The target is a helicase associated domain-containing protein from an unclassified Streptomyces.

Target sequence: MAGTLEAGRVGDLEKLGMVWSEQDASWADGIAVAKEYTAVHGHFLPPTTAVWDGHPNGVWAKNARAAARRAAANKELRAAGRPVPSAAGAMTDARRDEVDAIAPGWCPVWDTGWQRCLRLVQSHVQAGGSLPEAAGDVVVQGEDLGRWVTAQRYGWE

Starting minibinder: SSKEREDLMEFVESIFRRFRAFVKAKEERFEKNPDDPDAAKEVREAIAEFQEMLEIMKDIAEKFQ

This is the structural model for those sequences.
Amino acid sequence: MAGTLEAGRVGDLEKLGMVWSEQDASWADGIAVAKEYTAVHGHFLPPTTAVWDGHPNGVWAKNARAAARRAAANKELRAAGRPVPSAAGAMTDARRDEVDAIAPGWCPVWDTGWQRCLRLVQSHVQAGGSLPEAAGDVVVQGEDLGRWVTAQRYGWE
Amino acid sequence: SSKEREDLMEFVESIFRRFRAFVKAKEERFEKNPDDPDAAKEVREAIAEFQEMLEIMKDIAEKFQ
């Protein structure tokens, strides 16, 4: 019993080390894709369904935002002197810094699709464009900015 | 041009109205639950994000000045 349990613990620790190494490689791939995506699109707010350079970076970004939100919630619990339920799935500060360096504002507190449209309008105007005013006027990265602006003007989401 | 400026102002006002309501909802939750650190955190986060939103809206509006 004891020897089998100790051998099993050594094996478990080795598997955890392998998982951590694979997670570091997977993270590096995600970061590399995030840099490329942001350089082309001007933001790091991909739709959940986005695939860039064969990588499902939309899902990756969604998971990264969830991990960042978990880390922020855990920090608030610690500051309040309350127990943290689990550190699993919480983003490290080093990883948060890496994504922040690529694109500040990648993890908004409201809808990411809404924020993406606002950023695209900002970029369009910065490039000398007029405020989009009608459906179909300005379509950027698959987003109909005229429809979106019109919806905001009338208070529709 | 005059219509474009009116449309811009309507857009800006709608965005501010939406985020003012968002912040107000978080403040009301905090007022009902003043000992909840999550409610207090949500107010701070909402205010910080609203301030960032104001900079974006100012940048957009200034392009039409």
């Amino acid at each position: 019993m004891a020897g089998t349990l100790e051998a099993g613990r050594v094996g478990d620790l080795e598997k955890l080390g392998m998982v951590w190494s694979e997670q570091d490689a997977s993270w590096a791939d995600g970061i590399a894709v995030a840099k490329e995506y942001t350089a082309v699109h001007g933001h790091f707010l991909p739709p959940t369904t986005a695939v860039w350079d064969g990588h499902p970076n939309g899902v990756w970004a969604k998971n990264a935002r969830a991990a960042a939100r978990r880390a922020a919630a855990n920090k608030e619990l610690r500051a309040a002197g309350r127990p943290v339920p689990s550190a699993a799935g919480a983003m490290t500060d080093a990883r948060r810094d890496e994504v922040d360096a690529i694109a500040p504002g990648w993890c908004p507190v409201w809808d990411t699709g809404w924020q993406r449209c606002l950023r695209l309008v900002q970029s369009h105007v910065q490039a000398g464009g007029s405020l989009p005013e009608a459906a179909g006027d300005v379509v950027v990265q698959g987003e109909d900015l005229g429809r979106w602006v019109t919806a905001q003007r009338y208070g529709w989401e | 041009s005059s219509k474009e400026r009116e449309d811009l102002m309507e857009f800006v006002e709608s965005i501010f109205r939406r985020f003012r309501a968002f912040v107000k909802a978080k403040e009301e939750r905090f007022e009902k639950n003043p000992d909840d650190p999550d409610a207090a955190k949500e107010v701070r986060e909402a205010i910080a994000e609203f301030q960032e939103m104001l900079e974006i809206m100012k940048d957009i509006a200034e392009k039409f000045q």

All structures and outcomes here come from computational prediction and may not reflect real binding.

## Mutant 1

We start with glutamate in place of the binder's Asp7, which forms a salt bridge with target Arg153, and tyrosine in place of Phe64, which rests against target Val125, Ser130 and Leu131. Predicted binding is essentially unchanged, so the starting design remains our baseline. The bridge disappears while Tyr64 hydrogen-bonds to Leu131's backbone, perhaps an even trade.

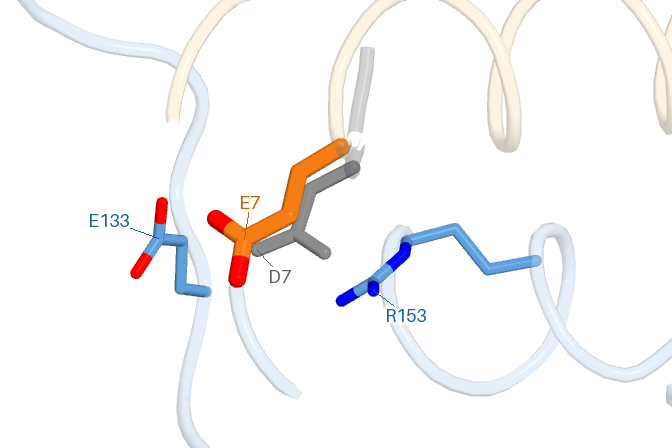
Glutamate replacing binder Asp7 near target Glu133 and Arg153, with the old side chain gray, the new orange and the target blue. Dashes in these pictures mark polar contacts in a single prediction; the text counts only contacts that most of the models share.

## Mutant 2

Next comes isoleucine in place of Leu8, which touches target Leu131, and serine in place of Asp59, which hydrogen-bonds to target Gln122. The modelled interaction gets much stronger, and this becomes the baseline. Both contacts survive, and the binder gains hydrogen bonds from Arg18 to target Gln152 and from Glu49 to target Trp110 and Gln115. Better overall seating may explain the gain.

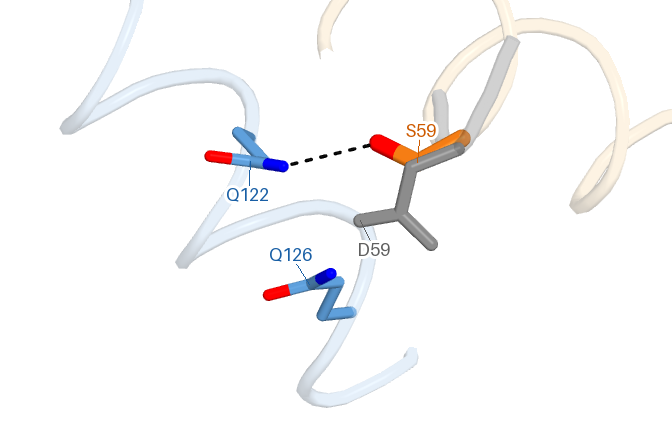
Serine replacing Asp59, beside target Gln122 and Gln126.

## Mutant 3

Now take glutamine in place of Phe19, which lies against target Trp110 and Trp114, and lysine in place of Arg44, the salt-bridge partner of target Glu76. The pair is predicted to weaken binding greatly. Lys44 keeps the bridge, but Gln19 only grazes the tryptophans, possibly leaving a gap that nothing in this design fills.

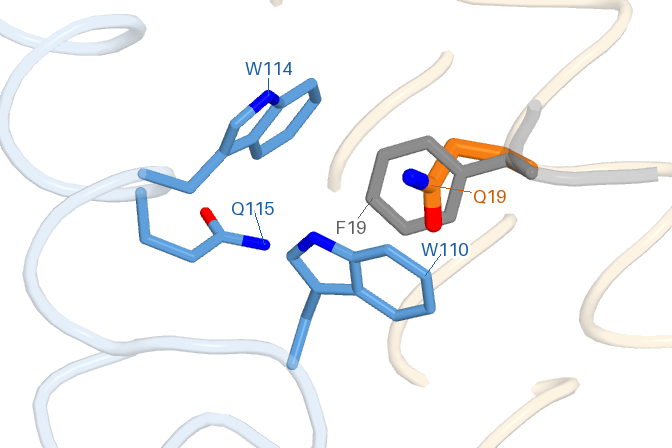
Glutamine replacing Phe19, near target Trp110, Trp114 and Gln115.

## Mutant 4

Here we have glutamine in place of Glu4, isoleucine in place of Arg18 and lysine in place of Ile56. Glu4 hardly reaches the target, Arg18 bonds with its Gln152 and Glu157, and Ile56 contacts its Leu118, Arg119 and Gln122. The predicted effect is strongly negative. No reliable pose emerges, though lysine would plausibly suit a leucine and arginine neighbourhood poorly.

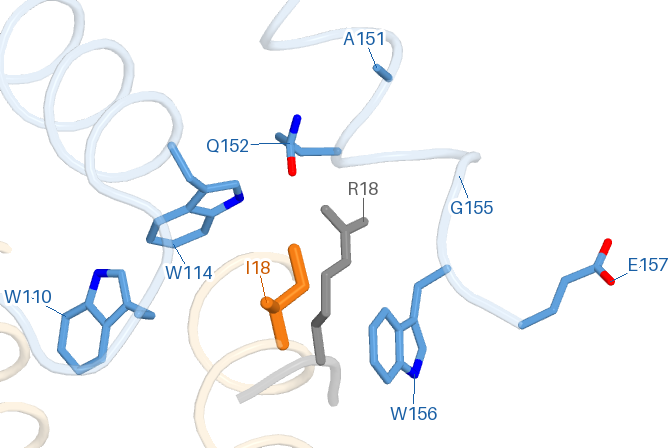
Isoleucine replacing Arg18, with target residues including Gln152 and Glu157.

## Mutant 5

Consider alanine in place of both Asp7, bridged to target Arg153, and Pro37, which touches target Glu76 and Ala80. This mutant scores below the baseline. Both alanines make only marginal contact, and the binder's Asp35 loses its backbone hydrogen bond to target Arg82. Proline's rigid ring may help position that loop.

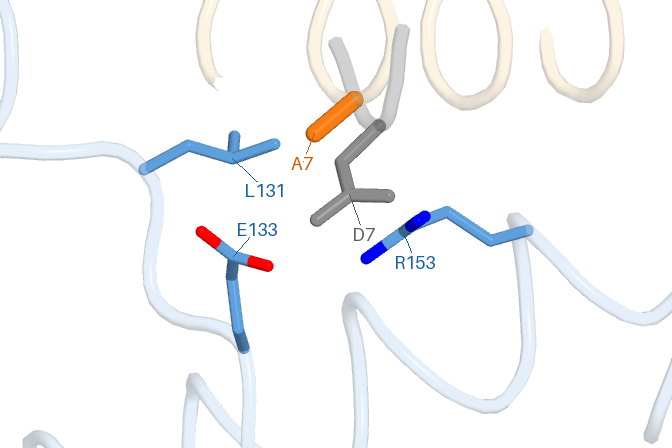
Alanine replacing Asp7, near target Leu131, Glu133 and Arg153.

## Mutant 6

This mutant has arginine in place of Lys41, which contacts target Ala72 and Glu76, and valine in place of Glu49, which hydrogen-bonds to target Gln115 and the backbone of Val109 and Trp110. Modelled binding gets much weaker. Arg41 retains Glu76, and Val49 still touches the target's loop, but its side chain cannot hydrogen-bond, a likely cost.

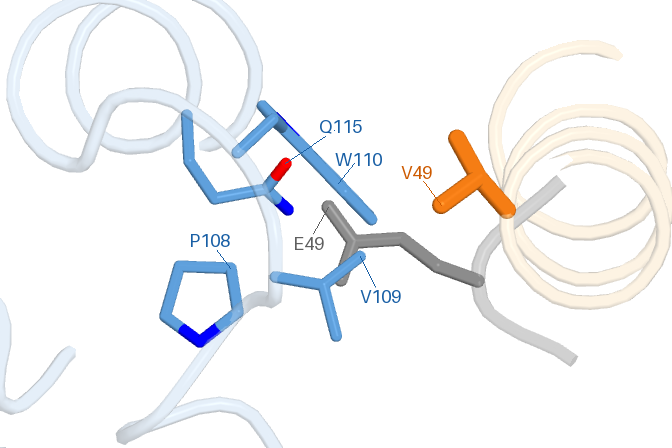
Valine replacing Glu49, beside target Pro108, Val109, Trp110 and Gln115.

## Mutant 7

Alanine in place of Asp7 returns, with histidine in place of Phe22, which touches target Val109 and Trp110, and serine in place of Lys41, which meets target Ala72 and Glu76. The combination is predicted to be advantageous and becomes the baseline. Ala7 gives up the Arg153 bridge, His22 keeps both partners, and Ser41 keeps Ala72. The binder's Ala40 now reaches Glu76, so the smaller serine may let this helix settle differently.

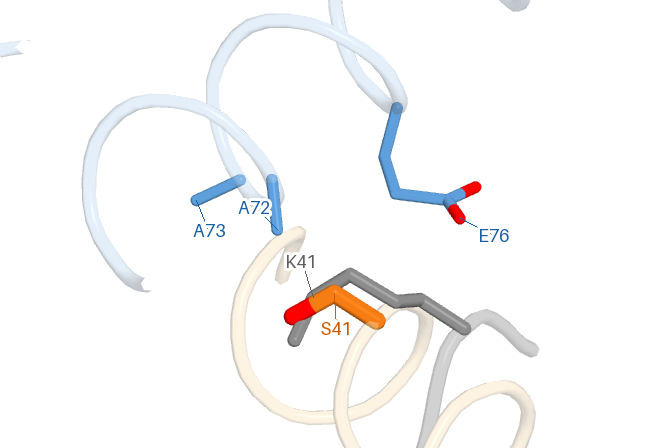
Serine replacing Lys41, near target Ala72, Ala73 and Glu76.

## Mutant 8

We turn to tryptophan in place of Asp35, whose backbone bonds to target Arg82, and tyrosine in place of Ile60, which rests on target Gln122. The result scores far below the baseline. Both rings add contacts, but the binder's Ser59 and Glu49 lose hydrogen bonds to target Gln122 and Trp110, respectively. Perhaps the extra bulk shifts the helix.

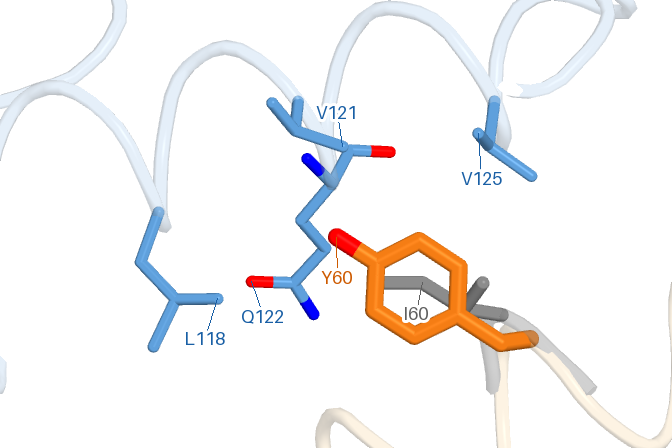
Tyrosine replacing Ile60, among target Leu118, Val121, Gln122 and Val125.

## Mutant 9

Now we put phenylalanine in place of Pro37, methionine in place of Ile56 and threonine in place of Ile60. The proline touches target Ala73 and Leu77, both isoleucines touch Gln122, and Ile56 also meets Leu118. This is predicted to be very damaging. Phe37 finds more partners, but Met56 loses Leu118 and Thr60 moves to Val125, suggesting the isoleucines fit this surface better.

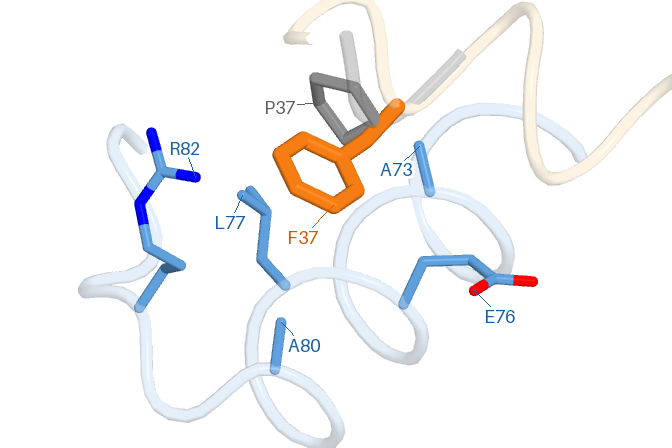
Phenylalanine replacing Pro37, with target residues including Leu77, Ala80 and Arg82.

## Mutant 10

Next is tyrosine in place of Glu10, which pairs with target Arg153, and arginine in place of Glu49, which grips the backbone of target Val109 and Trp110. Predicted binding weakens sharply, and the binder cannot be placed reliably. Arginine donates hydrogen bonds where glutamate accepts them, a probable mismatch.

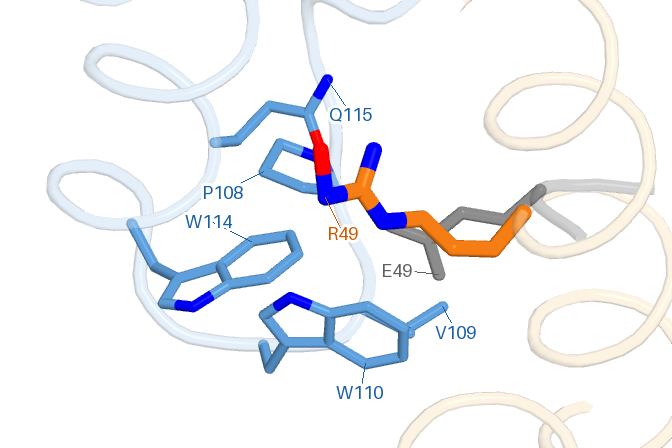
Arginine replacing Glu49, with target residues including Val109, Trp110 and Gln115.

## Mutant 11

What about lysine in place of Glu10, the partner of target Arg153, and tryptophan in place of Phe64, which touches target Val125 and Ser130? The predicted effect is negative. Trp64 keeps those contacts, while Lys10 finds no lasting partner, making the charge reversal the likelier cause.

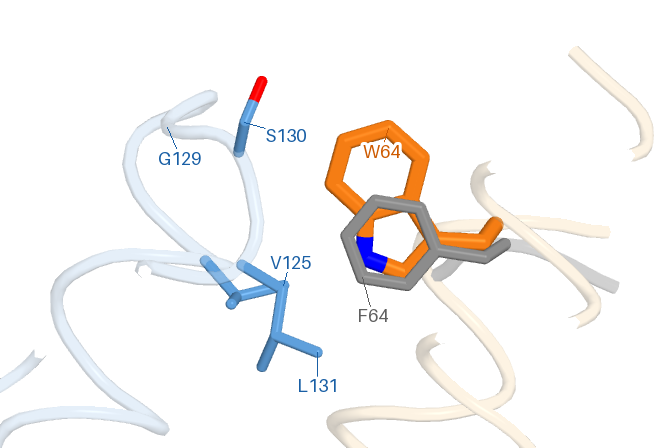
Tryptophan replacing Phe64, near target Val125, Gly129, Ser130 and Leu131.

## Mutant 12

Take lysine in place of Glu49, bonded to the target's loop and Gln115, and arginine in place of Ile60, next to target Gln122. The modelled interaction becomes far weaker, with no dependable pose. Lost hydrogen-bond acceptors and charge at a hydrophobic position could both contribute.

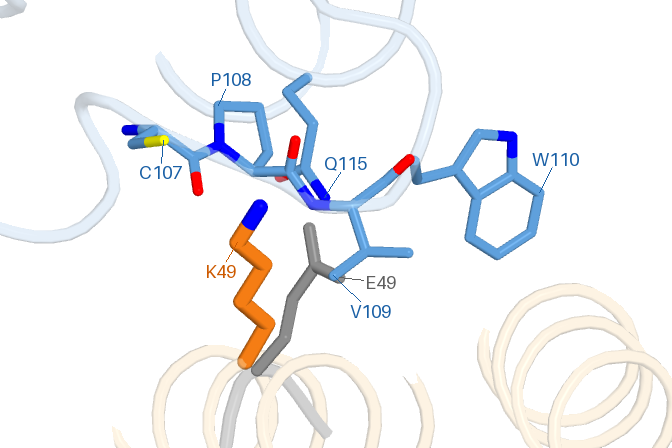
Lysine replacing Glu49, overlaid on the earlier design's pose near target Val109, Trp110 and Gln115.

## Mutant 13

Here come histidine in place of Arg18, tyrosine in place of Lys26 and glutamate in place of Phe64. On the target, Arg18 contacts Trp110, Gln152 and Glu157, Lys26 contacts Val109, and Phe64 contacts Val125 and Ser130. The trio is predicted to be tolerated, and the baseline stays. His18 moves to target Trp114 and Trp156, and Tyr26 bonds to Val109's backbone, possibly offsetting Glu64's disengagement.

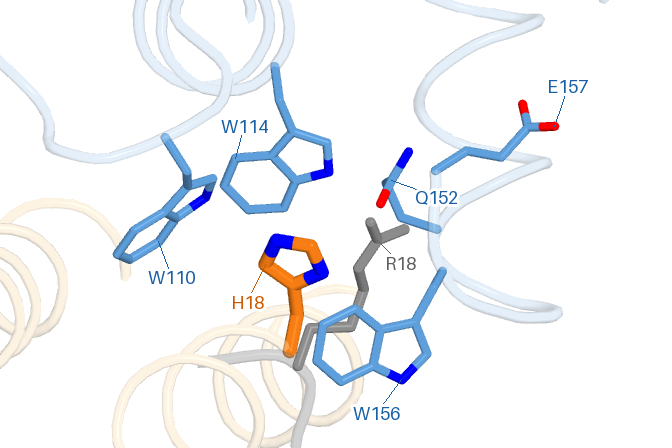
Histidine replacing Arg18, with target residues including Trp114, Gln152 and Trp156.

## Mutant 14

We now try phenylalanine in place of Ser14 and tryptophan in place of Arg18, two residues that hydrogen-bond to target Gln152. The mutant scores below the baseline. Phe14 meets target Arg153 and Trp156, and Trp18 meets Trp110 and Trp114, but this packing apparently cannot repay the lost bonds.

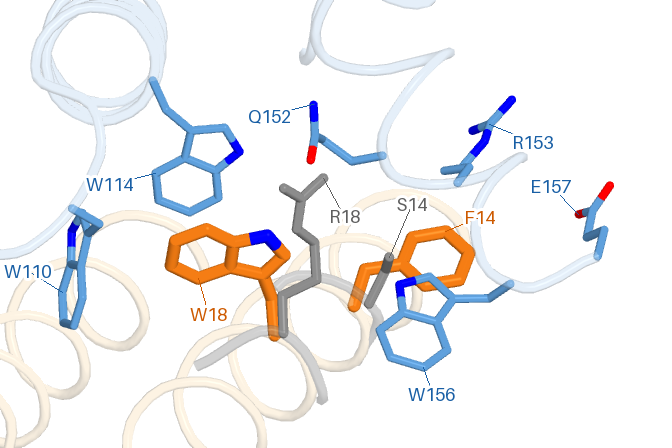
Phenylalanine replacing Ser14 and tryptophan replacing Arg18, with target residues including Trp114, Gln152 and Trp156.

## Mutant 15

This one has phenylalanine in place of Arg18, lysine in place of His22 and threonine in place of Ser59. The originals engage target Gln152, the Val109–Trp110 pair and Gln122, respectively. The changes are predicted to weaken binding. Phe18 lies against target Trp114 and Trp156, Lys22 retains only Trp110, and Thr59 shifts to Gln126. Losing the hydrogen bonds to Gln152 and Gln122 may be responsible.

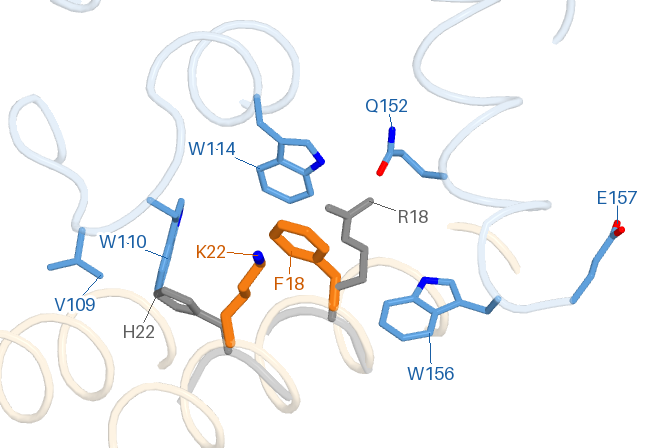
Phenylalanine replacing Arg18 and lysine replacing His22, with target residues including Val109, Trp110 and Gln152.

## Mutant 16

We revisit glutamine in place of Phe19, against target Trp110 and Trp114, alongside glutamine in place of Met53, against target Leu118. The predicted effect is positive, giving a new baseline. Gln19 now packs against both tryptophans, while Gln53 touches Trp110 and hydrogen-bonds to target Gln115. The contrast with mutant 3 suggests that glutamine at 19 depends on its neighbours.

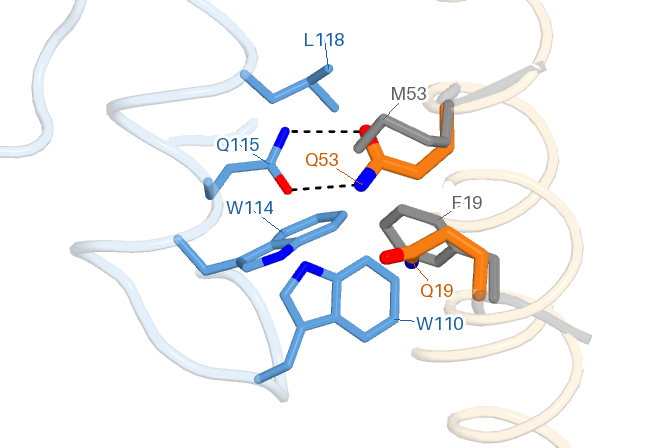
Glutamines replacing Phe19 and Met53, near target Trp110, Trp114, Gln115 and Leu118.

## Mutant 17

Now consider glutamine in place of both Arg18, which touches target Trp114 and bonds to Glu157's backbone, and Glu27, which has no persistent target contact. Predicted binding holds level, and the baseline stands. Gln18 hydrogen-bonds to target Trp114 and Gln152, so positive charge seems dispensable here.

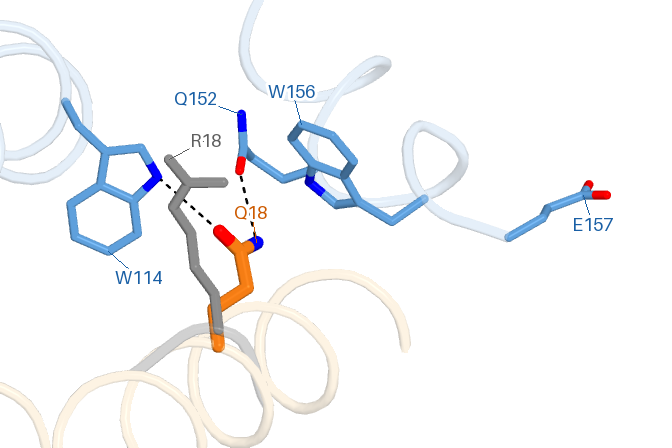
Glutamine replacing Arg18, near target Trp114, Gln152, Trp156 and Glu157.

## Mutant 18

Here we place valine in place of Ser41, lysine in place of Arg44 and threonine in place of Gln53, whose target partners include Ala72, Glu76 and Gln115, respectively. The set is predicted to be tolerated, without displacing the baseline. Val41 adds contact with Glu76, Lys44 preserves the salt bridge, and Thr53 turns to target Leu118. The binder's Glu49 takes over bonding to Gln115, perhaps compensating.

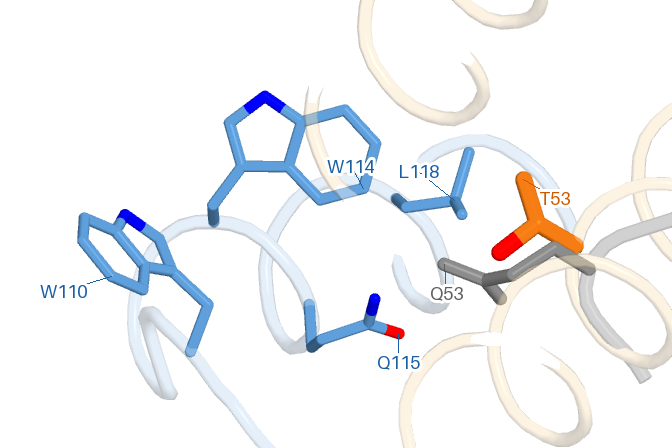
Threonine replacing Gln53, near target Trp110, Trp114, Gln115 and Leu118.

## What the predictions favor

The best design is mutant 16, which also carries the changes from mutants 2 and 7. It scores far above the start, with a confidently modelled interface.

Final sequence: SSKEREAIMEFVESIFRRQRAHVKAKEERFEKNPDDPDAASEVREAIAEFQEQLEIMKSIAEKFQ

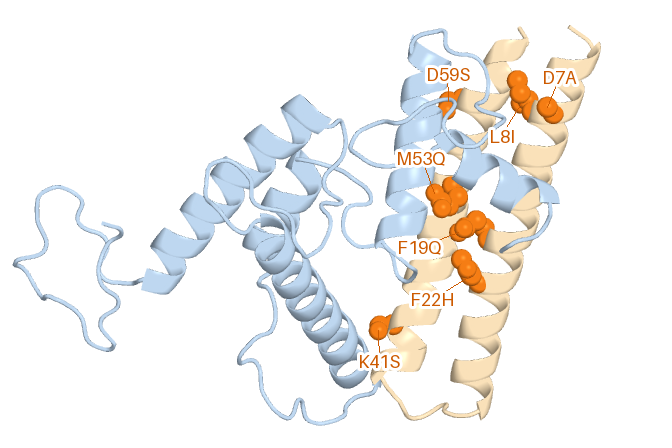
The final complex, with the target pale blue, the binder pale orange and side chains that differ from the start as orange spheres.

Since changes always came in groups, individual preferences are inferences. On the binder's first helix, the predictions favor an acid at 10 for target Arg153, a small hydrogen-bonding residue at 14 for Gln152, and a polar side chain at 18. Phe11 and Ile15, never varied, supply hydrophobic packing around target Trp148, Val149 and Trp114.

On the second helix, they favor proline at 37, a small residue at 41, a positive charge at 44 for target Glu76, and glutamate at 49 for the Val109–Trp110 loop. Isoleucines at 56 and 60, with serine at 59, suit the target's surface around Leu118 and Gln122. Glutamines at 19 and 53 work together with histidine at 22 around target Trp110.

The predictions argue against replacing Glu49, putting positive charge at 10, 56 or 60, and trading hydrogen bonds for bulky rings, even when those rings touch more of the target.